# An antibody interface on a cyanobacterial WcaF-family acetyltransferase

A loop glutamate is the most distinctive residue of this site, held in the starting model by hydrogen bonds from the antibody's heavy-chain CDR-H3. It belongs to the target, a WcaF-family extracellular polysaccharide biosynthesis acetyltransferase from Cyanophyceae, whose sequence here may cover only one domain. All structures are predictions, and every change in binding comes from a calculation on those structures, with nothing measured.

Target sequence: MRLDQYSLGSYTPGAPYWKQMLWYFVGSPLVQSYYLPFSGPKVWLLRRFGAQIGQGVRIKPGVRVKFPWRLTIGDYVWIGENAWLDNLAEITIESHVCISQDVYLCTGNHDWNHPSFALRTASIYIQQGSWLAARSVVGPGVTICLKLKQI

Starting antibody Fv: VH: EVQLVESGGGLIQPGGSLRLSCSASEFTISSYGMTWVRQAPGKGLEWVSIIYSRGRTDYADSVKGRFSISRDDSRNTLYLQMNSLRAEDTAVYYCARVYQGENRSLAQSAFDIWGQGTMVTVSS VL: QSALTQPPSASGSPGQSVTISCTGTRSDIGKGNFVSWYQQHPGKAPKLIISETSKRPSGVPARFSGSKSGNRASLTVSGLQTEDEADYYCSSYAVVKRVYVFGTGTKVTVL

Backbone model:
Amino acid sequence: MRLDQYSLGSYTPGAPYWKQMLWYFVGSPLVQSYYLPFSGPKVWLLRRFGAQIGQGVRIKPGVRVKFPWRLTIGDYVWIGENAWLDNLAEITIESHVCISQDVYLCTGNHDWNHPSFALRTASIYIQQGSWLAARSVVGPGVTICLKLKQI
Amino acid sequence: EVQLVESGGGLIQPGGSLRLSCSASEFTISSYGMTWVRQAPGKGLEWVSIIYSRGRTDYADSVKGRFSISRDDSRNTLYLQMNSLRAEDTAVYYCARVYQGENRSLAQSAFDIWGQGTMVTVSS
Amino acid sequence: QSALTQPPSASGSPGQSVTISCTGTRSDIGKGNFVSWYQQHPGKAPKLIISETSKRPSGVPARFSGSKSGNRASLTVSGLQTEDEADYYCSSYAVVKRVYVFGTGTKVTVL
Repeated sequence: MRLDQYSLGSYTPGAPYWKQMLWYFVGSPLVQSYYLPFSGPKVWLLRRFGAQIGQGVRIKPGVRVKFPWRLTIGDYVWIGENAWLDNLAEITIESHVCISQDVYLCTGNHDWNHPSFALRTASIYIQQGSWLAARSVVGPGVTICLKLKQI
Repeated sequence: EVQLVESGGGLIQPGGSLRLSCSASEFTISSYGMTWVRQAPGKGLEWVSIIYSRGRTDYADSVKGRFSISRDDSRNTLYLQMNSLRAEDTAVYYCARVYQGENRSLAQSAFDIWGQGTMVTVSS
Repeated sequence: QSALTQPPSASGSPGQSVTISCTGTRSDIGKGNFVSWYQQHPGKAPKLIISETSKRPSGVPARFSGSKSGNRASLTVSGLQTEDEADYYCSSYAVVKRVYVFGTGTKVTVL
């Protein structure tokens, strides 16, 4: 591992720099806010920044979304307090999913075997009807199935 | 052999009703999503409806409120009840099995087994 | 609701490659979505030839391959054979709308 050779390679955040800055400094803090308890305004804001979000979605305080334009959420999804949707790559959450508090969805990792310490990203898919238990961590490229509900 | 056989097509007047059947062999329909796809003569494929393995249903906007998908698990048979038929409903109707892959995600799903189709003609 | 856009026809000589495009929107073909491809000979039911954008089901010849970039998916038939003359449809599942969408179809002719 050579941090002096660090490279993003071909990775791009997928939006103009002005949109990234507006999200970082304004959009993300508003969605995270504990002073905005209603999911409607947060969902509206995420959609304005390019998220695809169905009906009946609930977003608790403290929820972090890295890039809204890489987020797809179906209907009747509940996202618990302080969940972190770290979507450097696409995150797709199918309908009727419950994401409990403090869940971390991580779409990025680094190639520690490569001299450049290159960023590696892979999408995360959460199957319809899944329930992710509190403080679960989901790594890049994972598809979550219904049977994880019990564990 | 895993197969699907449709029946119940025919000629019907506008405003009429018809029920299509799809019999499955050598697999259990309640273990899969099941879908109807139609194709008007000389035209492309159009998705109509799905019943998921857990029994929930979804419909294309063009048929919502007029068509009803259902299944009888004891007879291993899928149904499509078509009401208030219109000339634009004239098509070959295929039933198909929804395969969700080993990860059982709808985003990764495809229609892996198809019937031969049954013709529905709505004459105006 | 809206069909995925495909060219109406494509052609090639035996042994050549033909590539069929399938263009949609972010909601149906975007980076988080998968595409399936179906082959339909005249008078026959469709047959699945590509699932999950690039996977071949058992029994599908290796000359069929699929890929996706942005809102566009591609089916390539390399080493074109006379039996490949058929109609080809792409499809995807739009998670938010909970609908399956088919492409407009492409007729492949072997010259």

Numbering runs sequentially along each chain and follows no antibody scheme. Antibody residues are marked VH or VL, and unmarked residues belong to the target.

The glutamate is E94. At the start it hydrogen-bonds with VH S105 and the backbones of VH L106 and VH A107, while VL V95 rests against it and the strand residues T72 and T92. Elsewhere, VL R26 bonds to the backbones of G50 and W69, VL F34 lies against Y125, and VL R98 forms a salt bridge with D75. Each round alters the baseline, the best design up to that point, and is compared with it.

## The glutamate loop and its flanks

Round 1 pairs VH E102→R with VH L106→N, both in CDR-H3, and the variant is predicted to bind worse. VH E102 has no stable target contact, whereas VH L106 lies against E94 and Q128 and bonds to E94 through its backbone. The variant cannot be placed reliably on the target, so neither the charge reversal nor the loss of the leucine can be singled out. The starting design remains the baseline.

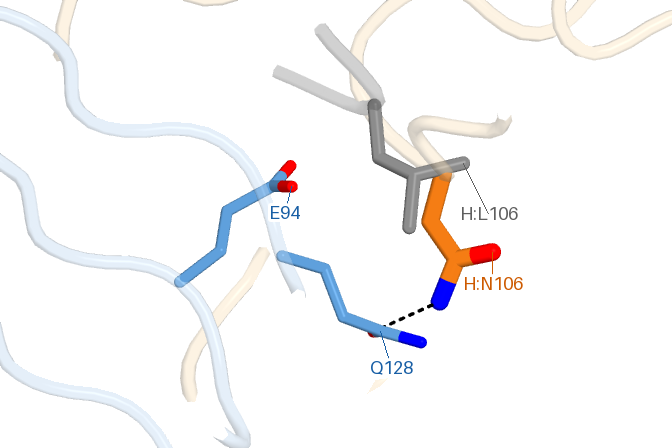
VH L106→N beside target E94 and Q128, with the old side chain gray, the new one orange and target residues blue. Throughout, dashed lines are the polar contacts of just the one model drawn; only those that persist from model to model count as bonds in the text.

Round 2, VH R54→D with VL V96→I, is strongly favored by the calculation. In CDR-L3, the valine touches only Q52, while the isoleucine also reaches I53, G54 and T72, plausibly because its extra carbon fills space against this surface. In CDR-H2, the arginine merely grazes G129 and L146, and the aspartate finds no steady partner. Nearby, VH Y52 gains contact with Q128, VH S105 meets Q127 and VH Q108 hydrogen-bonds to T143, although VH N103 loosens from T143. The isoleucine offers the more visible explanation, but the credit cannot be divided. Both changes enter the baseline.

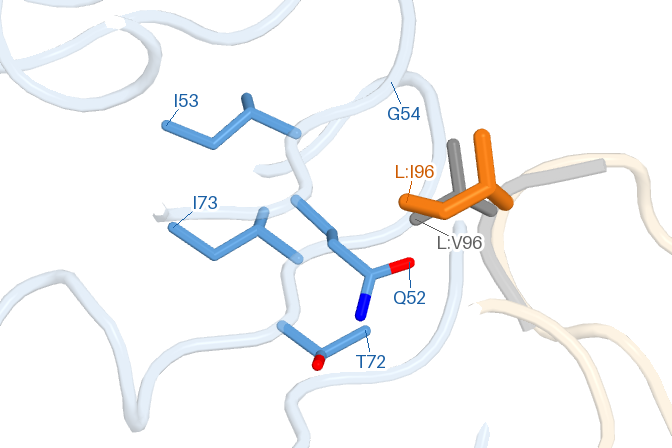
VL V96→I with target Q52, I53, G54, T72 and I73.

With VH R56→G and VL G32→N, round 3 is expected to give a much weaker binder. In the baseline, VH R56 of CDR-H2 leans on H96, and the backbone of VL G32 in CDR-L1 hydrogen-bonds to Y125. The variant has no dependable bound structure. Removing a long contacting side chain and adding one where the backbone meets the target could each be costly, and the pair is dropped.

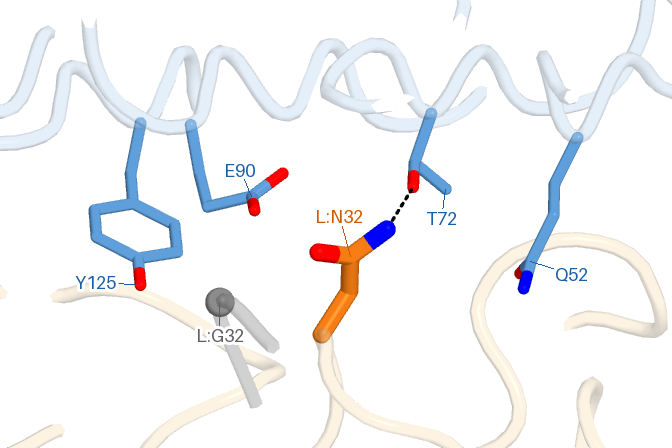
VL G32→N near target Q52, T72, E90 and Y125.

Round 4 makes the single change VH L106→R, which is expected to hurt badly. An arginine might seem a natural partner for E94, yet the leucine's contacts with E94 and Q128 give way to a complex the model cannot resolve. Perhaps the long side chain does not fit where the backbone must approach the glutamate closely. The leucine stays.

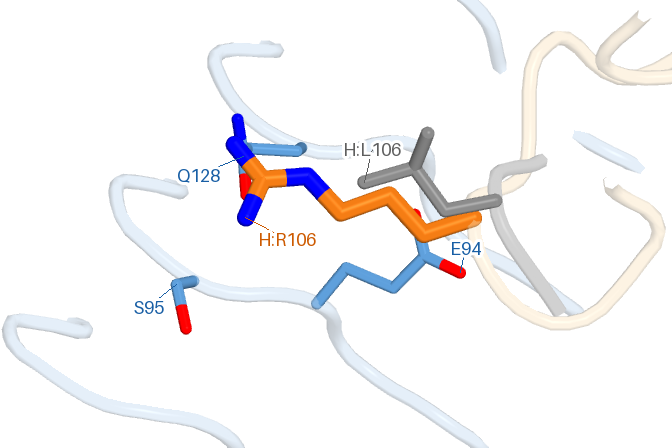
VH L106→R, with the variant laid onto the earlier design's pose, near target E94, S95 and Q128.

VL G32→Q, alone in round 5, is heavily disfavored by the calculation. The glycine's backbone bonds to Y125, but with glutamine no trustworthy arrangement emerges. Together with round 3, this suggests that the position has little room for a side chain, or needs a backbone shape that glycine adopts most easily. The baseline is unchanged.

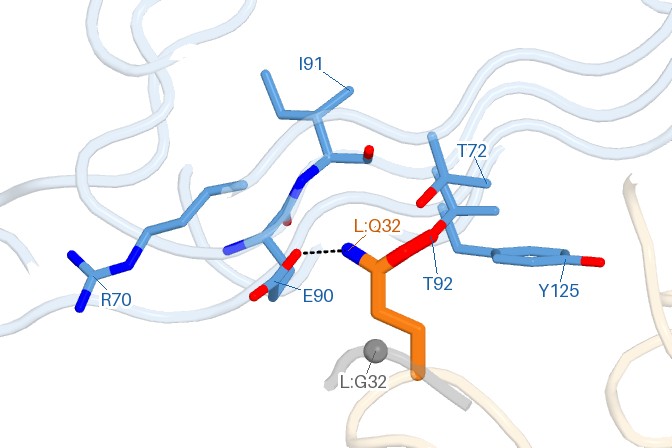
VL G32→Q among target R70, T72, E90, I91, T92 and Y125.

Round 6 combines VH L106→N with VL N33→L, and the result is predicted to bind better. The asparagine keeps the leucine's backbone bond and close contact with E94, and adds hydrogen bonds to E94 and Q128. A compact amide, able to donate and accept, seems well matched to these polar neighbors. VL position 33 has no steady target contact with either residue, though the adjacent VL G32 switches its backbone bond from Y125 to T92. The same asparagine appears in round 1 with a different partner and baseline, so its value may depend on context, or VH E102→R may be responsible for that loss. Both changes are carried forward.

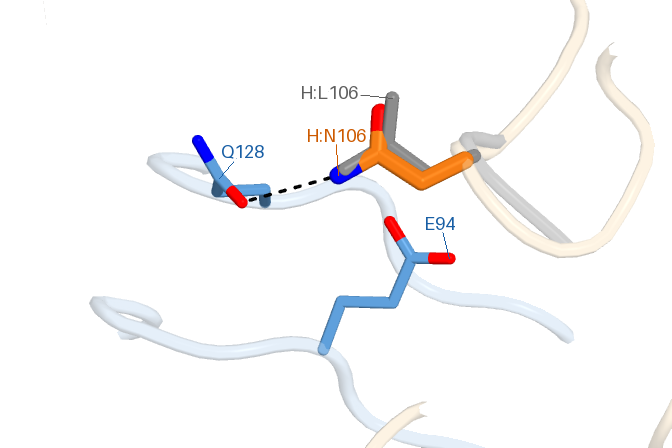
VH L106→N beside target E94 and Q128.

## CDR-L3 and the surface around D75

In round 7, VL F34→L and VL R98→K together are predicted to bind far worse. The phenylalanine lies against Y125, and the arginine pairs with D75 while touching S95. Both replacements are conservative, yet the variant's position on the target becomes uncertain. Leucine lacks the flat aromatic face, and lysine keeps the charge without the broad hydrogen-bonding guanidinium group. Either could matter, and neither is kept.

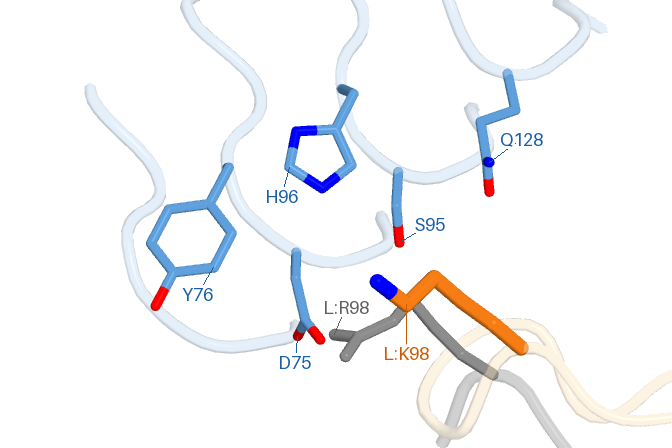
VL R98→K near target D75, Y76, S95, H96 and Q128.

The calculation also strongly disfavors round 8, VH R56→Y with VL R98→N. This removes the arginine on H96 along with the one on D75 and S95, and no reliable complex is found. A short, neutral asparagine cannot form the salt bridge, although the tyrosine may share the blame. Both arginines remain in the baseline.

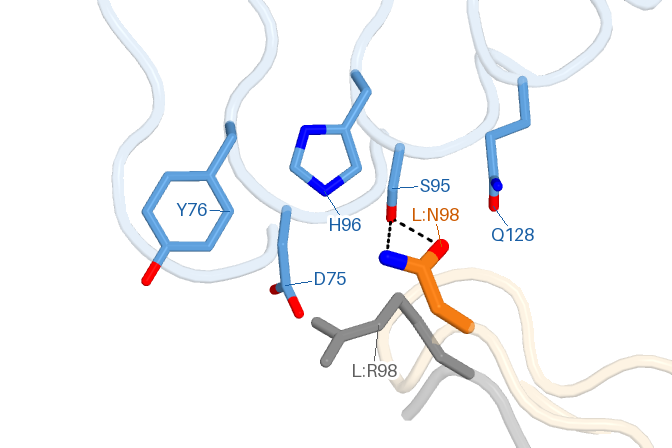
VL R98→N near target D75, Y76, S95, H96 and Q128.

Round 9 brings VL V95→F and VL R98→K, giving what is expected to be a much weaker binder. The valine sits against T72, T92 and E94, where a phenyl ring may be too bulky, and the lysine again replaces the arginine facing D75. The model settles on no clear binding mode, and the pair is discarded. Every replacement of VL R98 accompanies a large predicted loss, but always alongside another change.

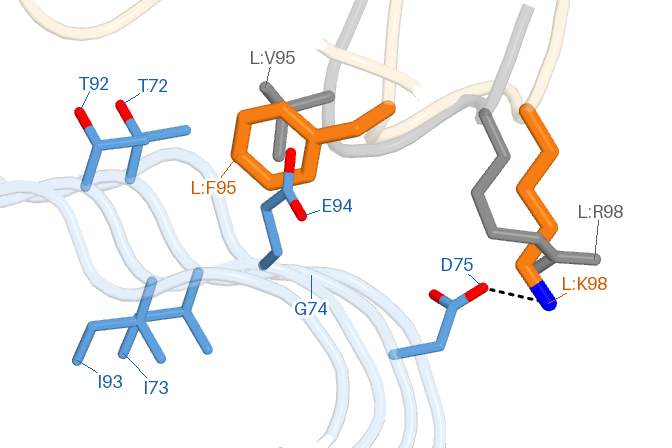
VL V95→F and VL R98→K, with target T72, G74, D75, T92 and E94 among the residues drawn.

## The edges near T143 and E90

VH N103→S, the only change in round 10, is expected to hurt considerably. Asparagine and serine alike just brush the strand residues T143 and C145, so direct contacts do not explain the loss. The differences lie elsewhere in CDR-H3: VH R104 gains contact with Q127, but VH Q108 loses its contact with Y125 and its hydrogen bond to T143. The asparagine may help to shape the loop, and it is retained.

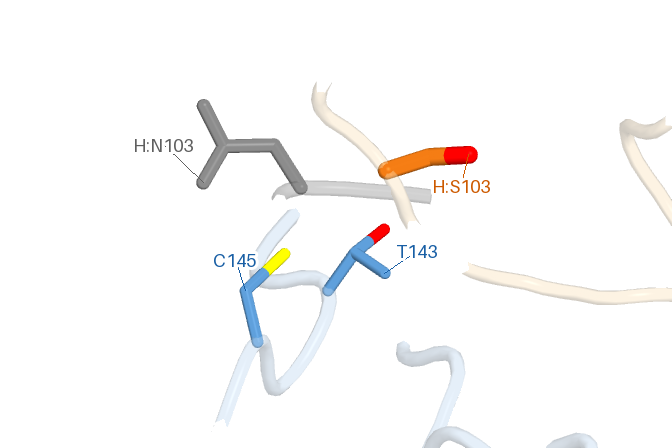
VH N103→S beside target T143 and C145.

Round 11 tests VL K31→G in CDR-L1, a change that is expected to help. The lysine touches E90 but also holds its positive charge close to R70. Glycine hardly reaches E90 and carries no charge, and the backbone bond of VL G32 returns from T92 to Y125. Relief of repulsion is a likely reason for the gain, perhaps aided by a more flexible loop. This variant becomes the baseline.

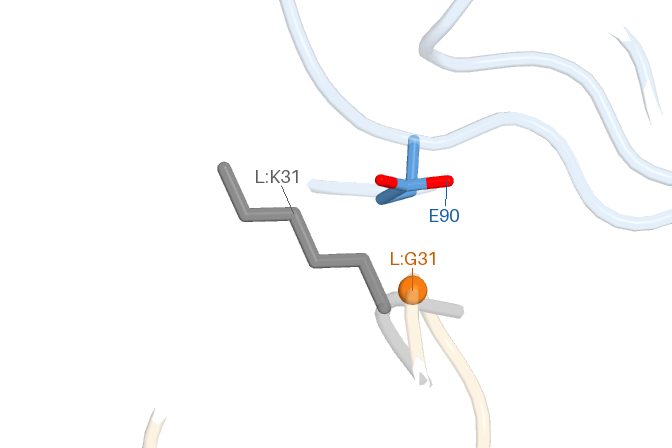
VL K31→G beside target E90.

## The residues around Y125 and Q128

Round 12, VL F34→I with VL Y93→F, is disfavored by the calculation. The isoleucine loses steady contact with Y125, while VL position 93 in CDR-L3 goes from skimming E94 and Q128 to resting on E94. The antibody shifts, bringing VH Q108 against E94 and VL I96 against T72. However, VH S105 leaves Q127, and VH N106 loses its backbone bond and close fit with E94. The new contacts apparently do not compensate, and the baseline stands.

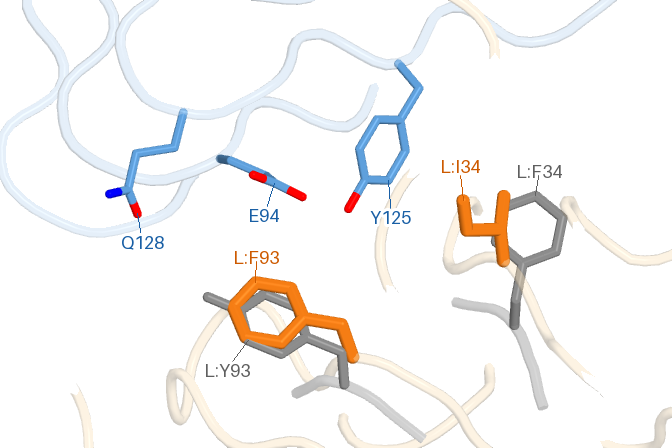
VL Y93→F and VL F34→I with target E94, Y125 and Q128.

The pair in round 13, VH S105→G and VL R26→V, is predicted to bind much worse. The serine hydrogen-bonds to E94 and touches Q127, while the arginine bonds to the G50 and W69 backbones and lies along Q52. Neither replacement has a side chain able to hydrogen-bond, and the variant cannot be positioned with confidence. Polar anchors in both chains disappear at once, so their separate worth is unknown. Neither change is adopted.

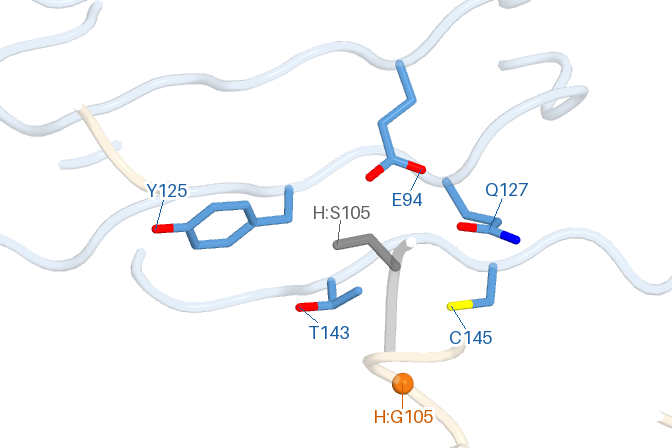
VH S105→G, with the variant laid onto the earlier design's pose, near target E94, Y125, Q127, T143 and C145.

For round 14, VH Y52→W and VL F34→I, the expectation is a far weaker binder. The tryptophan still contacts Q128, and this time the isoleucine does reach Y125, but the antibody again shifts. VL G32 bonds to T92, VL Y93 meets E94 and VL I96 meets T72, while VH S105 and VH N106 lose the same contacts as in round 12. The shared isoleucine may cause this displacement, though it is never tested alone. The pair is set aside.

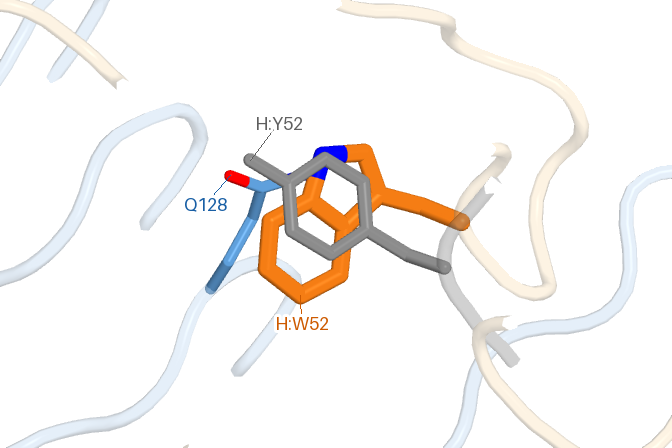
VH Y52→W beside target Q128.

Round 15 introduces VH D54→L and VL Y93→R, which are expected to hurt greatly. In the baseline, the aspartate only grazes Q128, and the tyrosine lightly touches E94 and Q128. Such slight contacts do not explain why the variant lacks a credible bound arrangement. As in round 4, an arginine near E94 brings no predicted benefit, although here the leucine could be responsible. The baseline is kept.

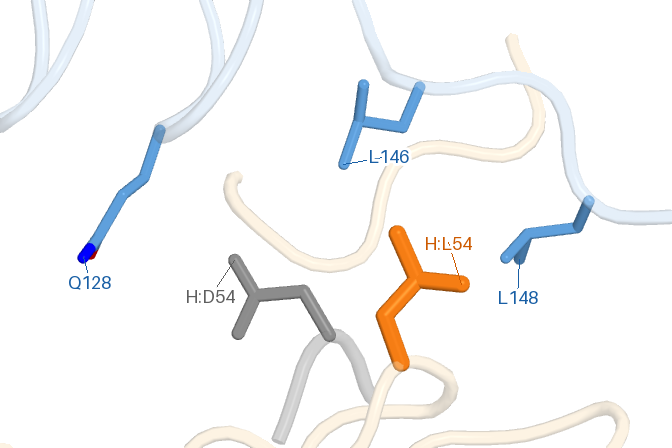
VH D54→L near target Q128, L146 and L148.

## The interface as a whole

The best design is that of round 11, carrying VH R54→D and L106→N with VL K31→G, N33→L and V96→I. It is predicted to bind far better than the start, and its interface is modelled with confidence.

Final antibody Fv: VH: EVQLVESGGGLIQPGGSLRLSCSASEFTISSYGMTWVRQAPGKGLEWVSIIYSDGRTDYADSVKGRFSISRDDSRNTLYLQMNSLRAEDTAVYYCARVYQGENRSNAQSAFDIWGQGTMVTVSS VL: QSALTQPPSASGSPGQSVTISCTGTRSDIGGGLFVSWYQQHPGKAPKLIISETSKRPSGVPARFSGSKSGNRASLTVSGLQTEDEADYYCSSYAVIKRVYVFGTGTKVTVL

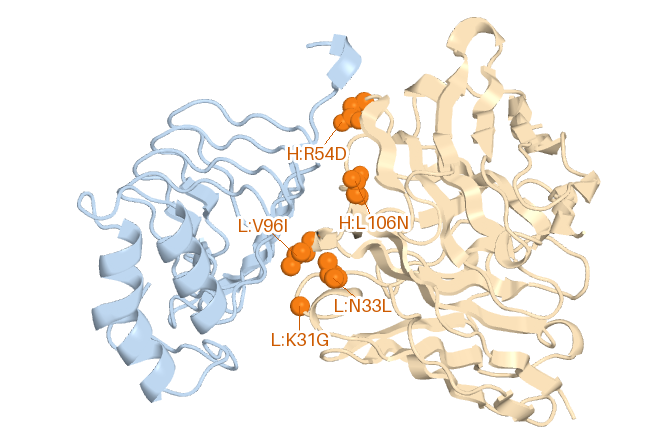
The whole final complex, with the target pale blue, the antibody pale orange and side chains that differ from the start as orange spheres.

At the center of this site, the predictions favor compact polar residues. VH S105, N106 and the A107 backbone hold E94, with VH N106 also bonding to Q127 and Q128, and VH Q108 reaching T143. Beside them, modest branched hydrophobic residues suit the surface: VL V95 on T72 and T92, and VL I96 on Q52 and I53. The favored designs keep VL F34 on Y125 and VH Y52 on Q128, along with arginines at VL 26 for the G50 and W69 backbones, VL 98 for D75 and VH 56 for H96. Most of these preferences rest on contacts and paired changes.

The single changes give the firmest guidance. The predictions favor glycine over lysine at VL 31, where a positive charge sits near R70, and they favor keeping VL G32 and VH N103. They argue against glutamine at VL 32, serine at VH 103 and arginine at VH 106. More tentatively, they disfavor extra bulk at VL 95 and VH 52, and any change that draws CDR-H3 away from its backbone bonds with E94.